# Mutating a minibinder against a nuclear transport factor 2 family protein

The target is a nuclear transport factor 2 family protein from Actinomycetes.

Target sequence: MSTSTVPAIQRWHDLVQSPDTEALRDLLDDDVVFRSPAMYAPKHGKDQAETFLWAALQVLAPTLRYHQEWLDGDSAVLLFTADVNGLEVSGVDIVRWNSADRFTEFTVMIRPLKGLESVVGAIGAQLEAVQ

Starting binder: SLTPAQEKEAKAHIKELKKYAREAYKEDKKINPNLNAEEFKKVLRKNSGFPFHLMQLTDVADLTIPQMSEVFSEIVQEVIKEN

Structure prediction before any mutation:
Amino acid sequence: MSTSTVPAIQRWHDLVQSPDTEALRDLLDDDVVFRSPAMYAPKHGKDQAETFLWAALQVLAPTLRYHQEWLDGDSAVLLFTADVNGLEVSGVDIVRWNSADRFTEFTVMIRPLKGLESVVGAIGAQLEAVQ
Amino acid sequence: SLTPAQEKEAKAHIKELKKYAREAYKEDKKINPNLNAEEFKKVLRKNSGFPFHLMQLTDVADLTIPQMSEVFSEIVQEVIKEN
Repeated sequence: MSTSTVPAIQRWHDLVQSPDTEALRDLLDDDVVFRSPAMYAPKHGKDQAETFLWAALQVLAPTLRYHQEWLDGDSAVLLFTADVNGLEVSGVDIVRWNSADRFTEFTVMIRPLKGLESVVGAIGAQLEAVQ
Repeated sequence: SLTPAQEKEAKAHIKELKKYAREAYKEDKKINPNLNAEEFKKVLRKNSGFPFHLMQLTDVADLTIPQMSEVFSEIVQEVIKEN
């Protein structure tokens, strides 16, 4: 189980362990910017960020493990691994939070290419299924 | 509006989507001769290539999620109607 001294990051780790839509919404600032590894355009605002992050949690959380955390003021890089459709991926979450301990930025980058493709497909399936 | 390059990319993804859907329909019909639209959608959501190209099309064409779902449904109906 991953832990952090940063309240926003600890709440994110708690979400990975026990996904909850209300907890996710509460963790995001109204003006958060989410940057998906799958799409060019950033997603602005809590509603869009929640939509994509929730789908990502459904795909990644079952096998998601955090290995290392680099902190710099109100921002961090979190190194993770996961297994999606039998393909191991590794990546980083680049996050920033405000004084209310809510995320204002959340950027995800993933390697290798085949793993990223699998993640993109799985997220697409999740997004489509809730329509 | 889309640039010519974005239009070309979008068309390429649509071609791939139809290819994956036709192949999946042919294979799954052998197992379930009464395959309907809702069951076929479930098959395509688990397909190895279809969801990836759906996301790529969504990105390049700047579709909303409801618009993405609409494109998905249109492809499903087209493939079912062909058979």

Every structure and binding effect here is computed; none has been measured.

## 1. D59->I and M68->N

With D59->I and M68->N in place, the binder is predicted to bind far worse. Binder D59, on helix 3, lies against target M39 and Y40 and hydrogen-bonds to the Y40 backbone, which an isoleucine side chain cannot do. Binder M68, on helix 4, meets target L127 and E128, and asparagine is shorter and polar. The variant cannot be placed reliably, and either mutation could be responsible.

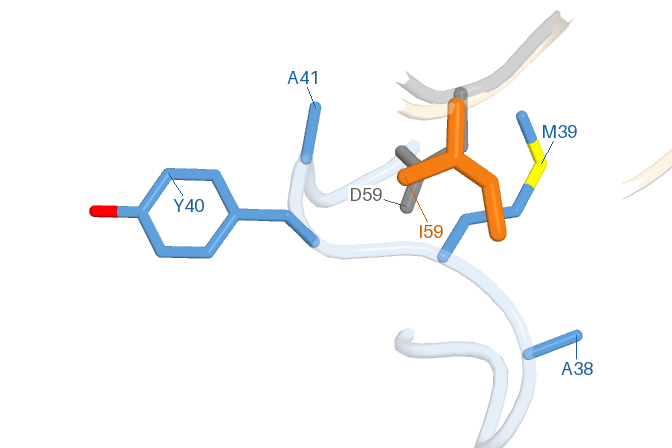
D59->I, overlaid on the earlier design's pose near target A38, M39, Y40 and A41, with the old side chain gray, the new one orange and target residues blue. Only one of the repeated predictions is pictured each time, with dashes for its possible hydrogen bonds; the description keeps to bonds found in a majority of the models.

## 2. F72->I

As a variant of the best design so far, still the starting one, F72->I is a much weaker predicted binder. The binder's F72 ring, on helix 4, rests against target E128. Isoleucine leaves the binding mode uncertain, suggesting that a branched hydrophobe is a poor substitute for a flat face here.

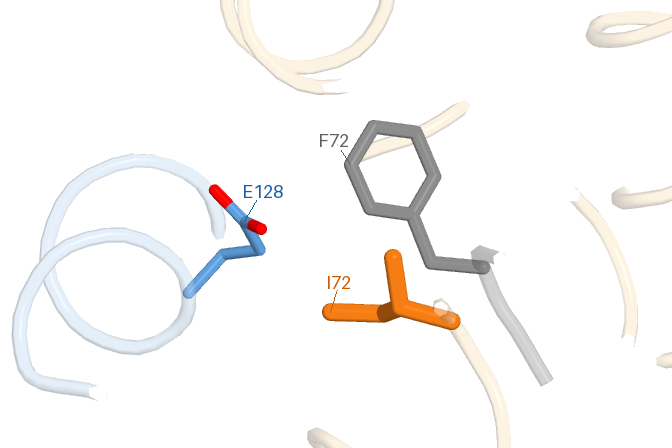
F72->I beside target E128.

## 3. F52->L

Once F52->L is in the binder, predicted affinity is essentially unchanged. Leucine keeps this helix 3 position's contacts with target E117 and V120, and binder T58 picks up target M39. The ring seems dispensable, but with no gain we keep phenylalanine.

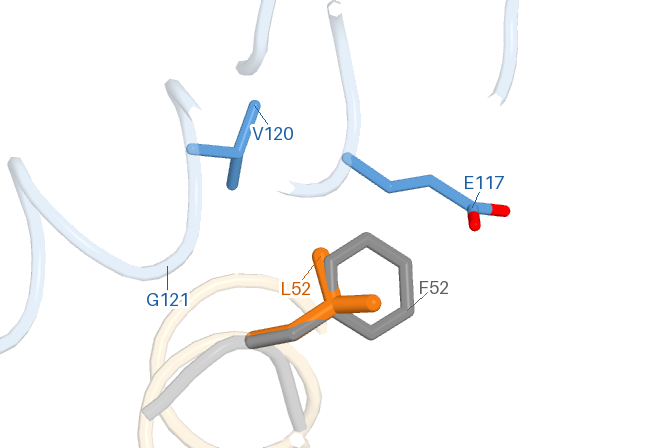
F52->L with target E117, V120 and G121.

## 4. D59->Y

After D59->Y, the modelled binder holds the target far more loosely. Tyrosine still reaches target M39 but loses both the packing and the backbone hydrogen bond to Y40. This loop probably suits a compact acceptor better than a bulky ring.

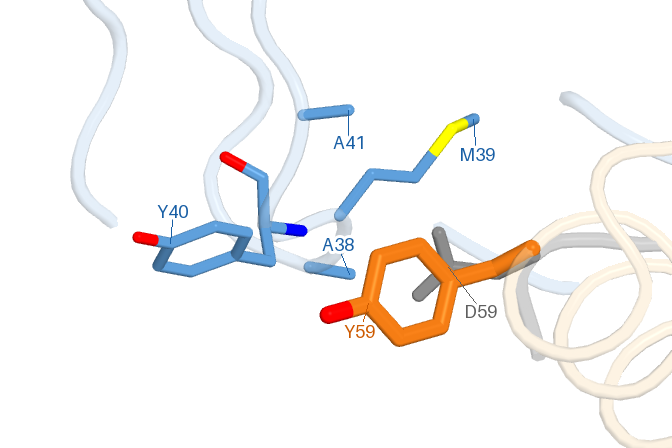
D59->Y with target A38, M39, Y40 and A41.

## 5. E23->K

With E23->K, the binder is expected to bind about as well as before. Neither side chain at this helix 1 position makes lasting contact with the target, which likely explains why reversing the charge matters so little. We keep glutamate.

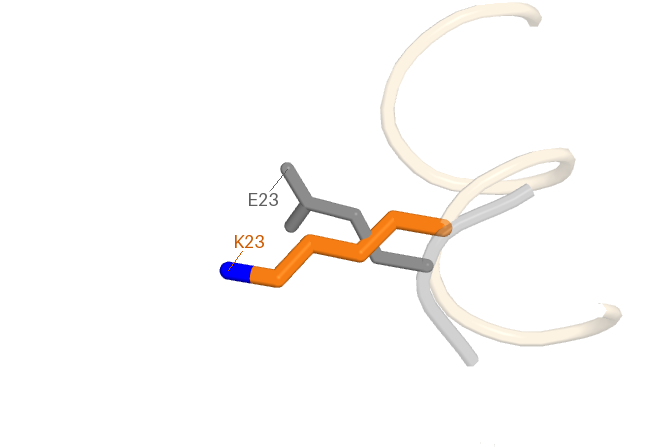
E23->K, with no target residue near enough to draw.

## 6. L54->R and F72->E

The variant carrying L54->R and F72->E is a far weaker binder in the prediction. Binder L54, on helix 3, only grazes target E128, while F72 lies against it. A glutamate at 72 could repel E128, and arginine could disturb helix 3, but no dependable complex emerges to separate these explanations.

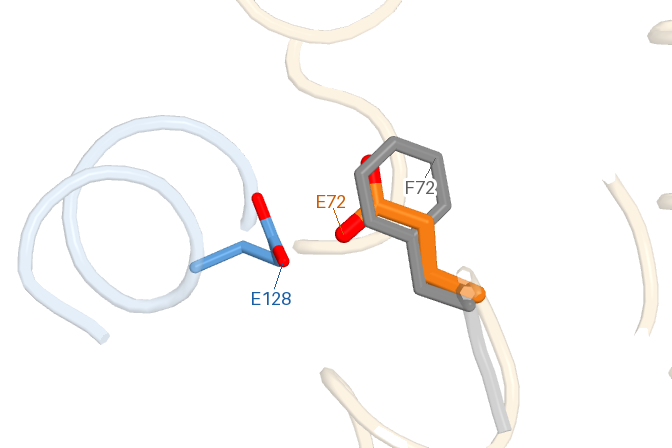
F72->E, overlaid on the earlier design's pose beside target E128.

## 7. R45->Q and D59->A

Once R45->Q and D59->A are in the sequence, computed affinity is much lower. Binder R45, on helix 2, forms a salt bridge with target E128 and touches A129. Glutamine removes that charge, while alanine removes the acceptor for the target's Y40 backbone. The binder finds no clear placement, and this pair cannot tell us which loss matters more.

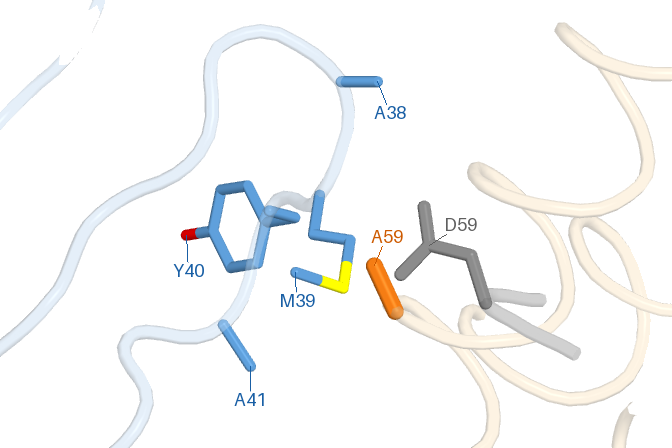
D59->A with target A38, M39, Y40 and A41.

## 8. M68->I

After M68->I, the predicted hold on the target is far looser. Binder M68 fits against target L127 and E128, whereas the isoleucine variant has no well-defined position. Both residues are hydrophobic, so I suspect the difference lies in methionine's reach and flexibility.

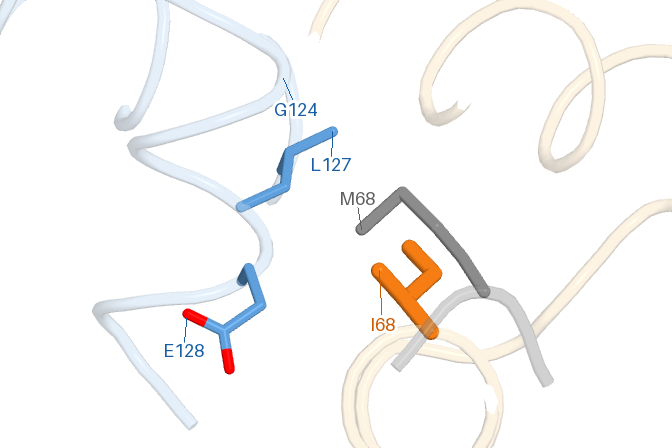
M68->I with target G124, L127 and E128.

## 9. S69->N

With S69->N in place, the binder is predicted to bind much worse. Binder S69, on helix 4, hydrogen-bonds to target E128 and sits against Q131. Asparagine can also donate a hydrogen bond, yet the docking becomes uncertain. Perhaps only a small donor has the right geometry.

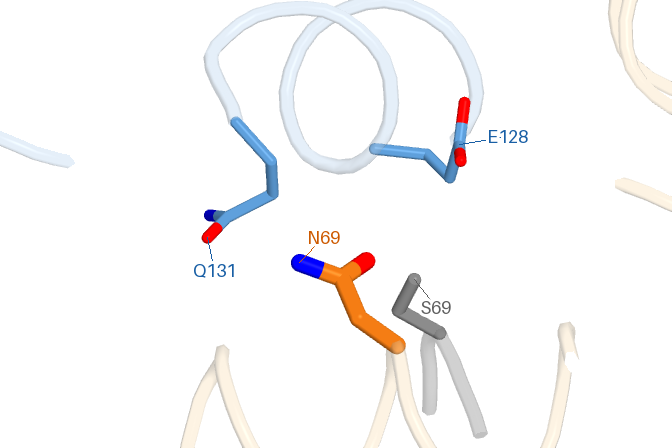
S69->N with target E128 and Q131.

## 10. F72->H

Set against the best design so far, F72->H is a roughly equal binder in the model. Histidine keeps a ring against target E128 and adds a hydrogen bond to it, and binder K41 gains a salt bridge to the same glutamate. Meanwhile binder R45, M68 and S69 lose their packing with target A129, L127 and Q131, respectively. Gains and losses seem to cancel, and phenylalanine stays. Compared with isoleucine, this points to ring shape as the useful feature.

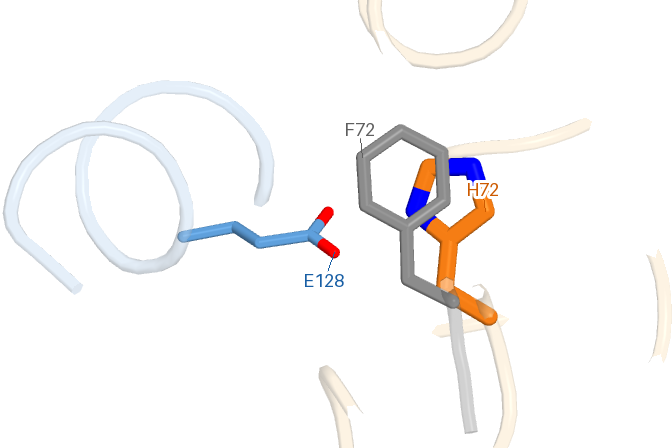
F72->H beside target E128.

## 11. M68->L

Once M68->L is in the sequence, expected affinity falls sharply. Leucine is normally a conservative replacement, but we no longer get a trustworthy model of the contacts with target L127 and E128. Two branched hydrophobes have now done poorly here, strengthening the case for a slender, unbranched chain.

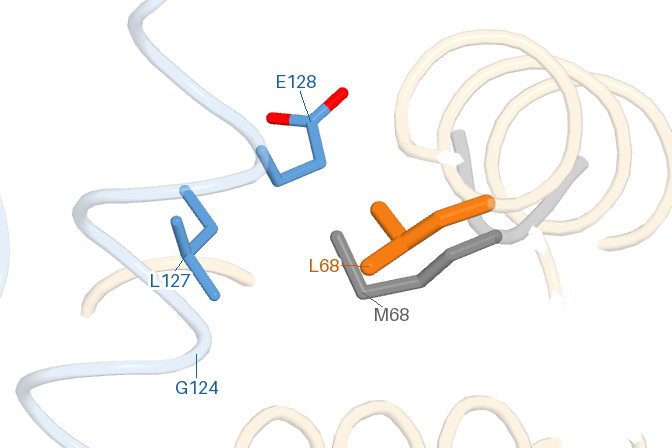
M68->L with target G124, L127 and E128.

## 12. Q56->L and I65->Q

After Q56->L and I65->Q, the binder is predicted to grip far more loosely. Position 56, on binder helix 3, is marginal: glutamine brushes target A38 and V120, and leucine only A38. Binder I65, on helix 4, packs against target L127 and Q131, whereas glutamine merely skims T51 and L127. That lost packing is a plausible cause, though neither mutation is tested alone.

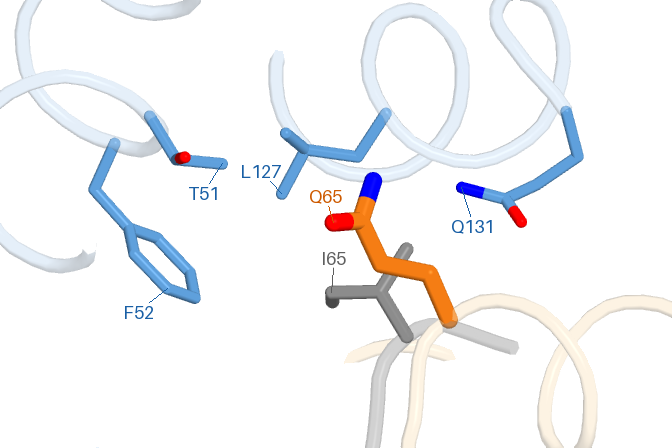
I65->Q with target T51, F52, L127 and Q131.

## 13. F52->W and M55->F

With F52->W and M55->F, the binder is expected to bind far worse. Both sit on binder helix 3, where F52 covers target E117 and V120, and M55 nestles among target M39, V120, G124 and L127. The larger rings may crowd this surface, but the resulting arrangement is too uncertain to blame either one.

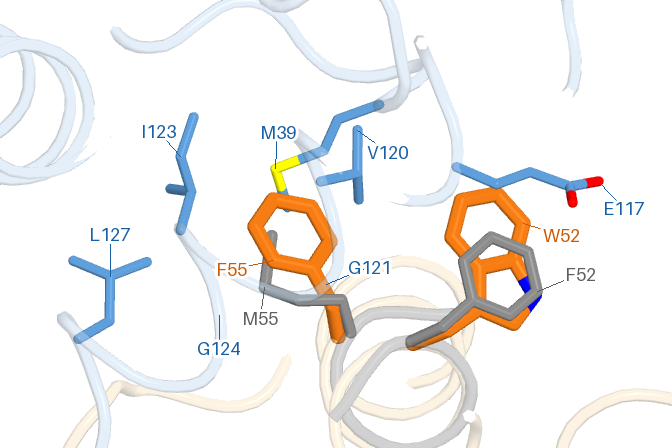
M55->F and F52->W with target M39, E117, V120, G121, I123, G124 and L127.

## 14. D59->V and F72->N

Together, D59->V and F72->N make a much weaker predicted binder, with no settled binding mode. Valine cannot accept the hydrogen bond from the target's Y40 backbone, and asparagine offers no ring to target E128. Both positions have already proved sensitive alone, so both may contribute.

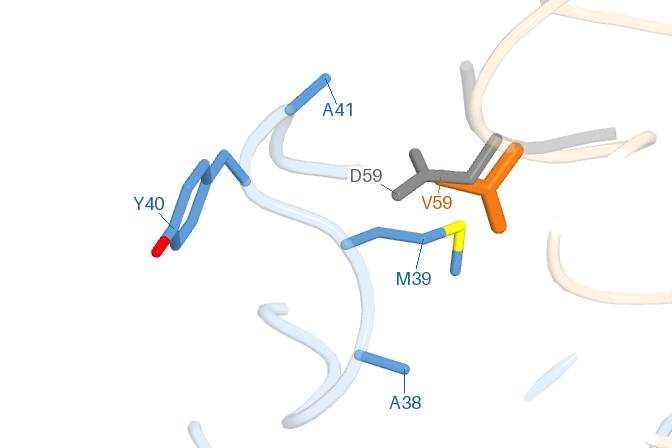
D59->V with target A38, M39, Y40 and A41.

## 15. M68->F and S69->A

Once M68->F and S69->A are in, modelled affinity is far lower. Phenylalanine puts a rigid ring where methionine meets target L127 and E128, and alanine deletes the hydroxyl that bonds to E128. The complex is poorly defined, and the two effects cannot be disentangled.

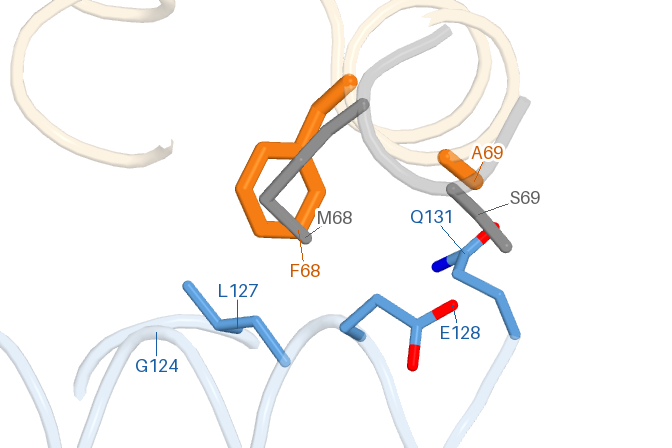
M68->F and S69->A with target G124, L127, E128 and Q131.

## 16. F52->D

After F52->D, the computed hold is much looser, and the binder's placement is unclear. Aspartate would strip the hydrophobic cover from target V120 and bring a negative charge near E117. Since leucine is tolerated, this binder position seems to need nonpolar bulk, aromatic or not.

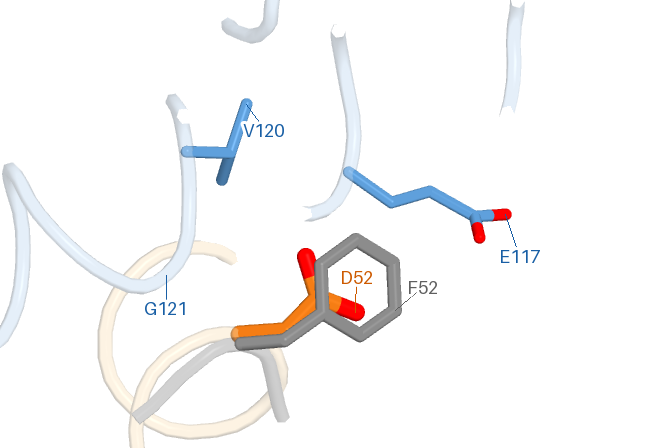
F52->D with target E117, V120 and G121.

## 17. P33->G and T58->M

With P33->G and T58->M in place, the binder is predicted to bind better. Position 33, in a binder loop, has no persistent target contact either way. On helix 3, T58 only grazes target M39, while methionine packs against both M39 and the target's own F52. That hydrophobic reach is the likelier explanation, though a loop effect cannot be excluded. Both mutations carry forward.

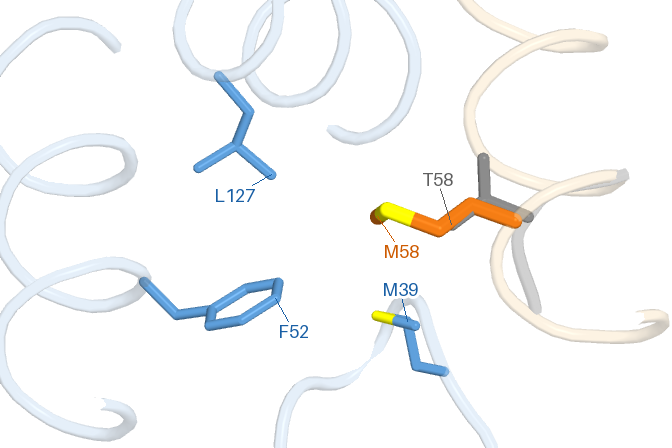
T58->M with target M39, F52 and L127.

## 18. P51->M

As a variant of the new best design so far, P51->M is a far stronger predicted binder. Proline, on binder helix 3, touches only target G121, while methionine extends across G121, G124 and A125. These small residues leave a shallow patch on the target helix that a long, flexible side chain can plausibly fill. Binder M55 loses its contact with target M39, evidently an affordable price, and we keep the mutation.

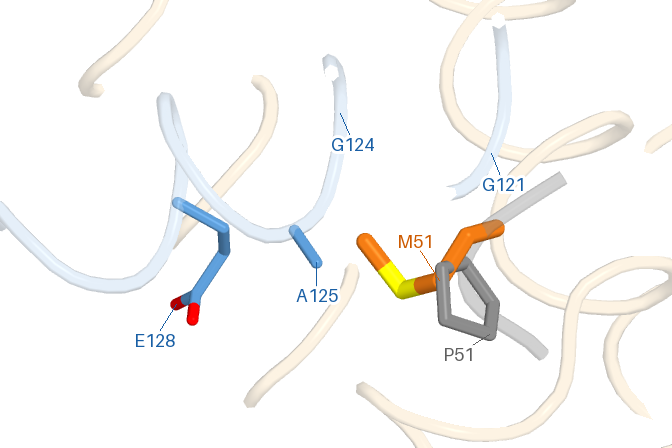
P51->M with target G121, G124, A125 and E128.

## 19. D59->A

Once D59->A is added to the best design so far, predicted affinity is lower. Binder D59 now hydrogen-bonds to the backbone of both target Y40 and A41, besides packing against M39 and Y40. Alanine retains only the M39 contact. As with tyrosine, the lost hydrogen bonding probably matters, and aspartate stays. The drop is milder than in step 7, but that variant also carried R45->Q and lacked the later gains.

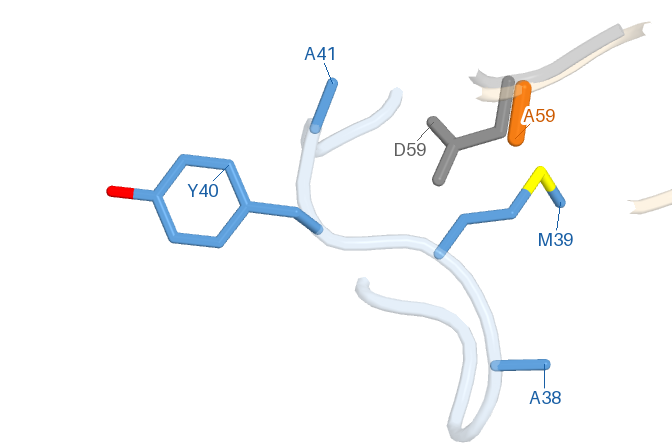
D59->A with target A38, M39, Y40 and A41.

## What this target wants

The best design overall comes from step 18 and carries P33->G, T58->M and P51->M. It is predicted to bind far better than the start, with a confidently modelled interface.

Final binder: SLTPAQEKEAKAHIKELKKYAREAYKEDKKINGNLNAEEFKKVLRKNSGFMFHLMQLMDVADLTIPQMSEVFSEIVQEVIKEN

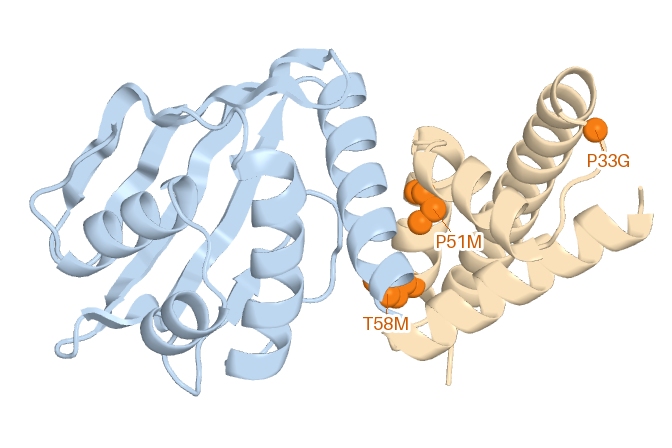
The final complex, with the target pale blue, the binder pale orange and side chains that differ from the start as orange spheres.

The predictions favor long, flexible hydrophobes on binder helix 3. M51 covers target G121, G124 and A125 and brings the largest gain. M55 lies against target V120, G124 and L127, and M58 reaches target M39 and F52. Binder position 52 takes phenylalanine or leucine against target E117 and V120. At 59, aspartate is preferred for bonding to the target's Y40 and A41 backbone.

Target E128 is the other focus. The models surround it with the binder's R45 salt bridge, an unbranched M68, the small S69 hydroxyl and a ring at 72, either phenylalanine or histidine. Nearby, hydrophobic binder I65 meets target F52, L127 and Q131.

The predictions argue against aspartate at binder position 52, tyrosine or alanine at 59, branched chains at 68, asparagine at 69 and isoleucine at 72. Evidence for keeping R45, M55 and I65 is less direct, since each is changed only in a pair. Overall, the calculations favor preserving the polar anchors while extending nonpolar side chains onto target surface that is only lightly covered.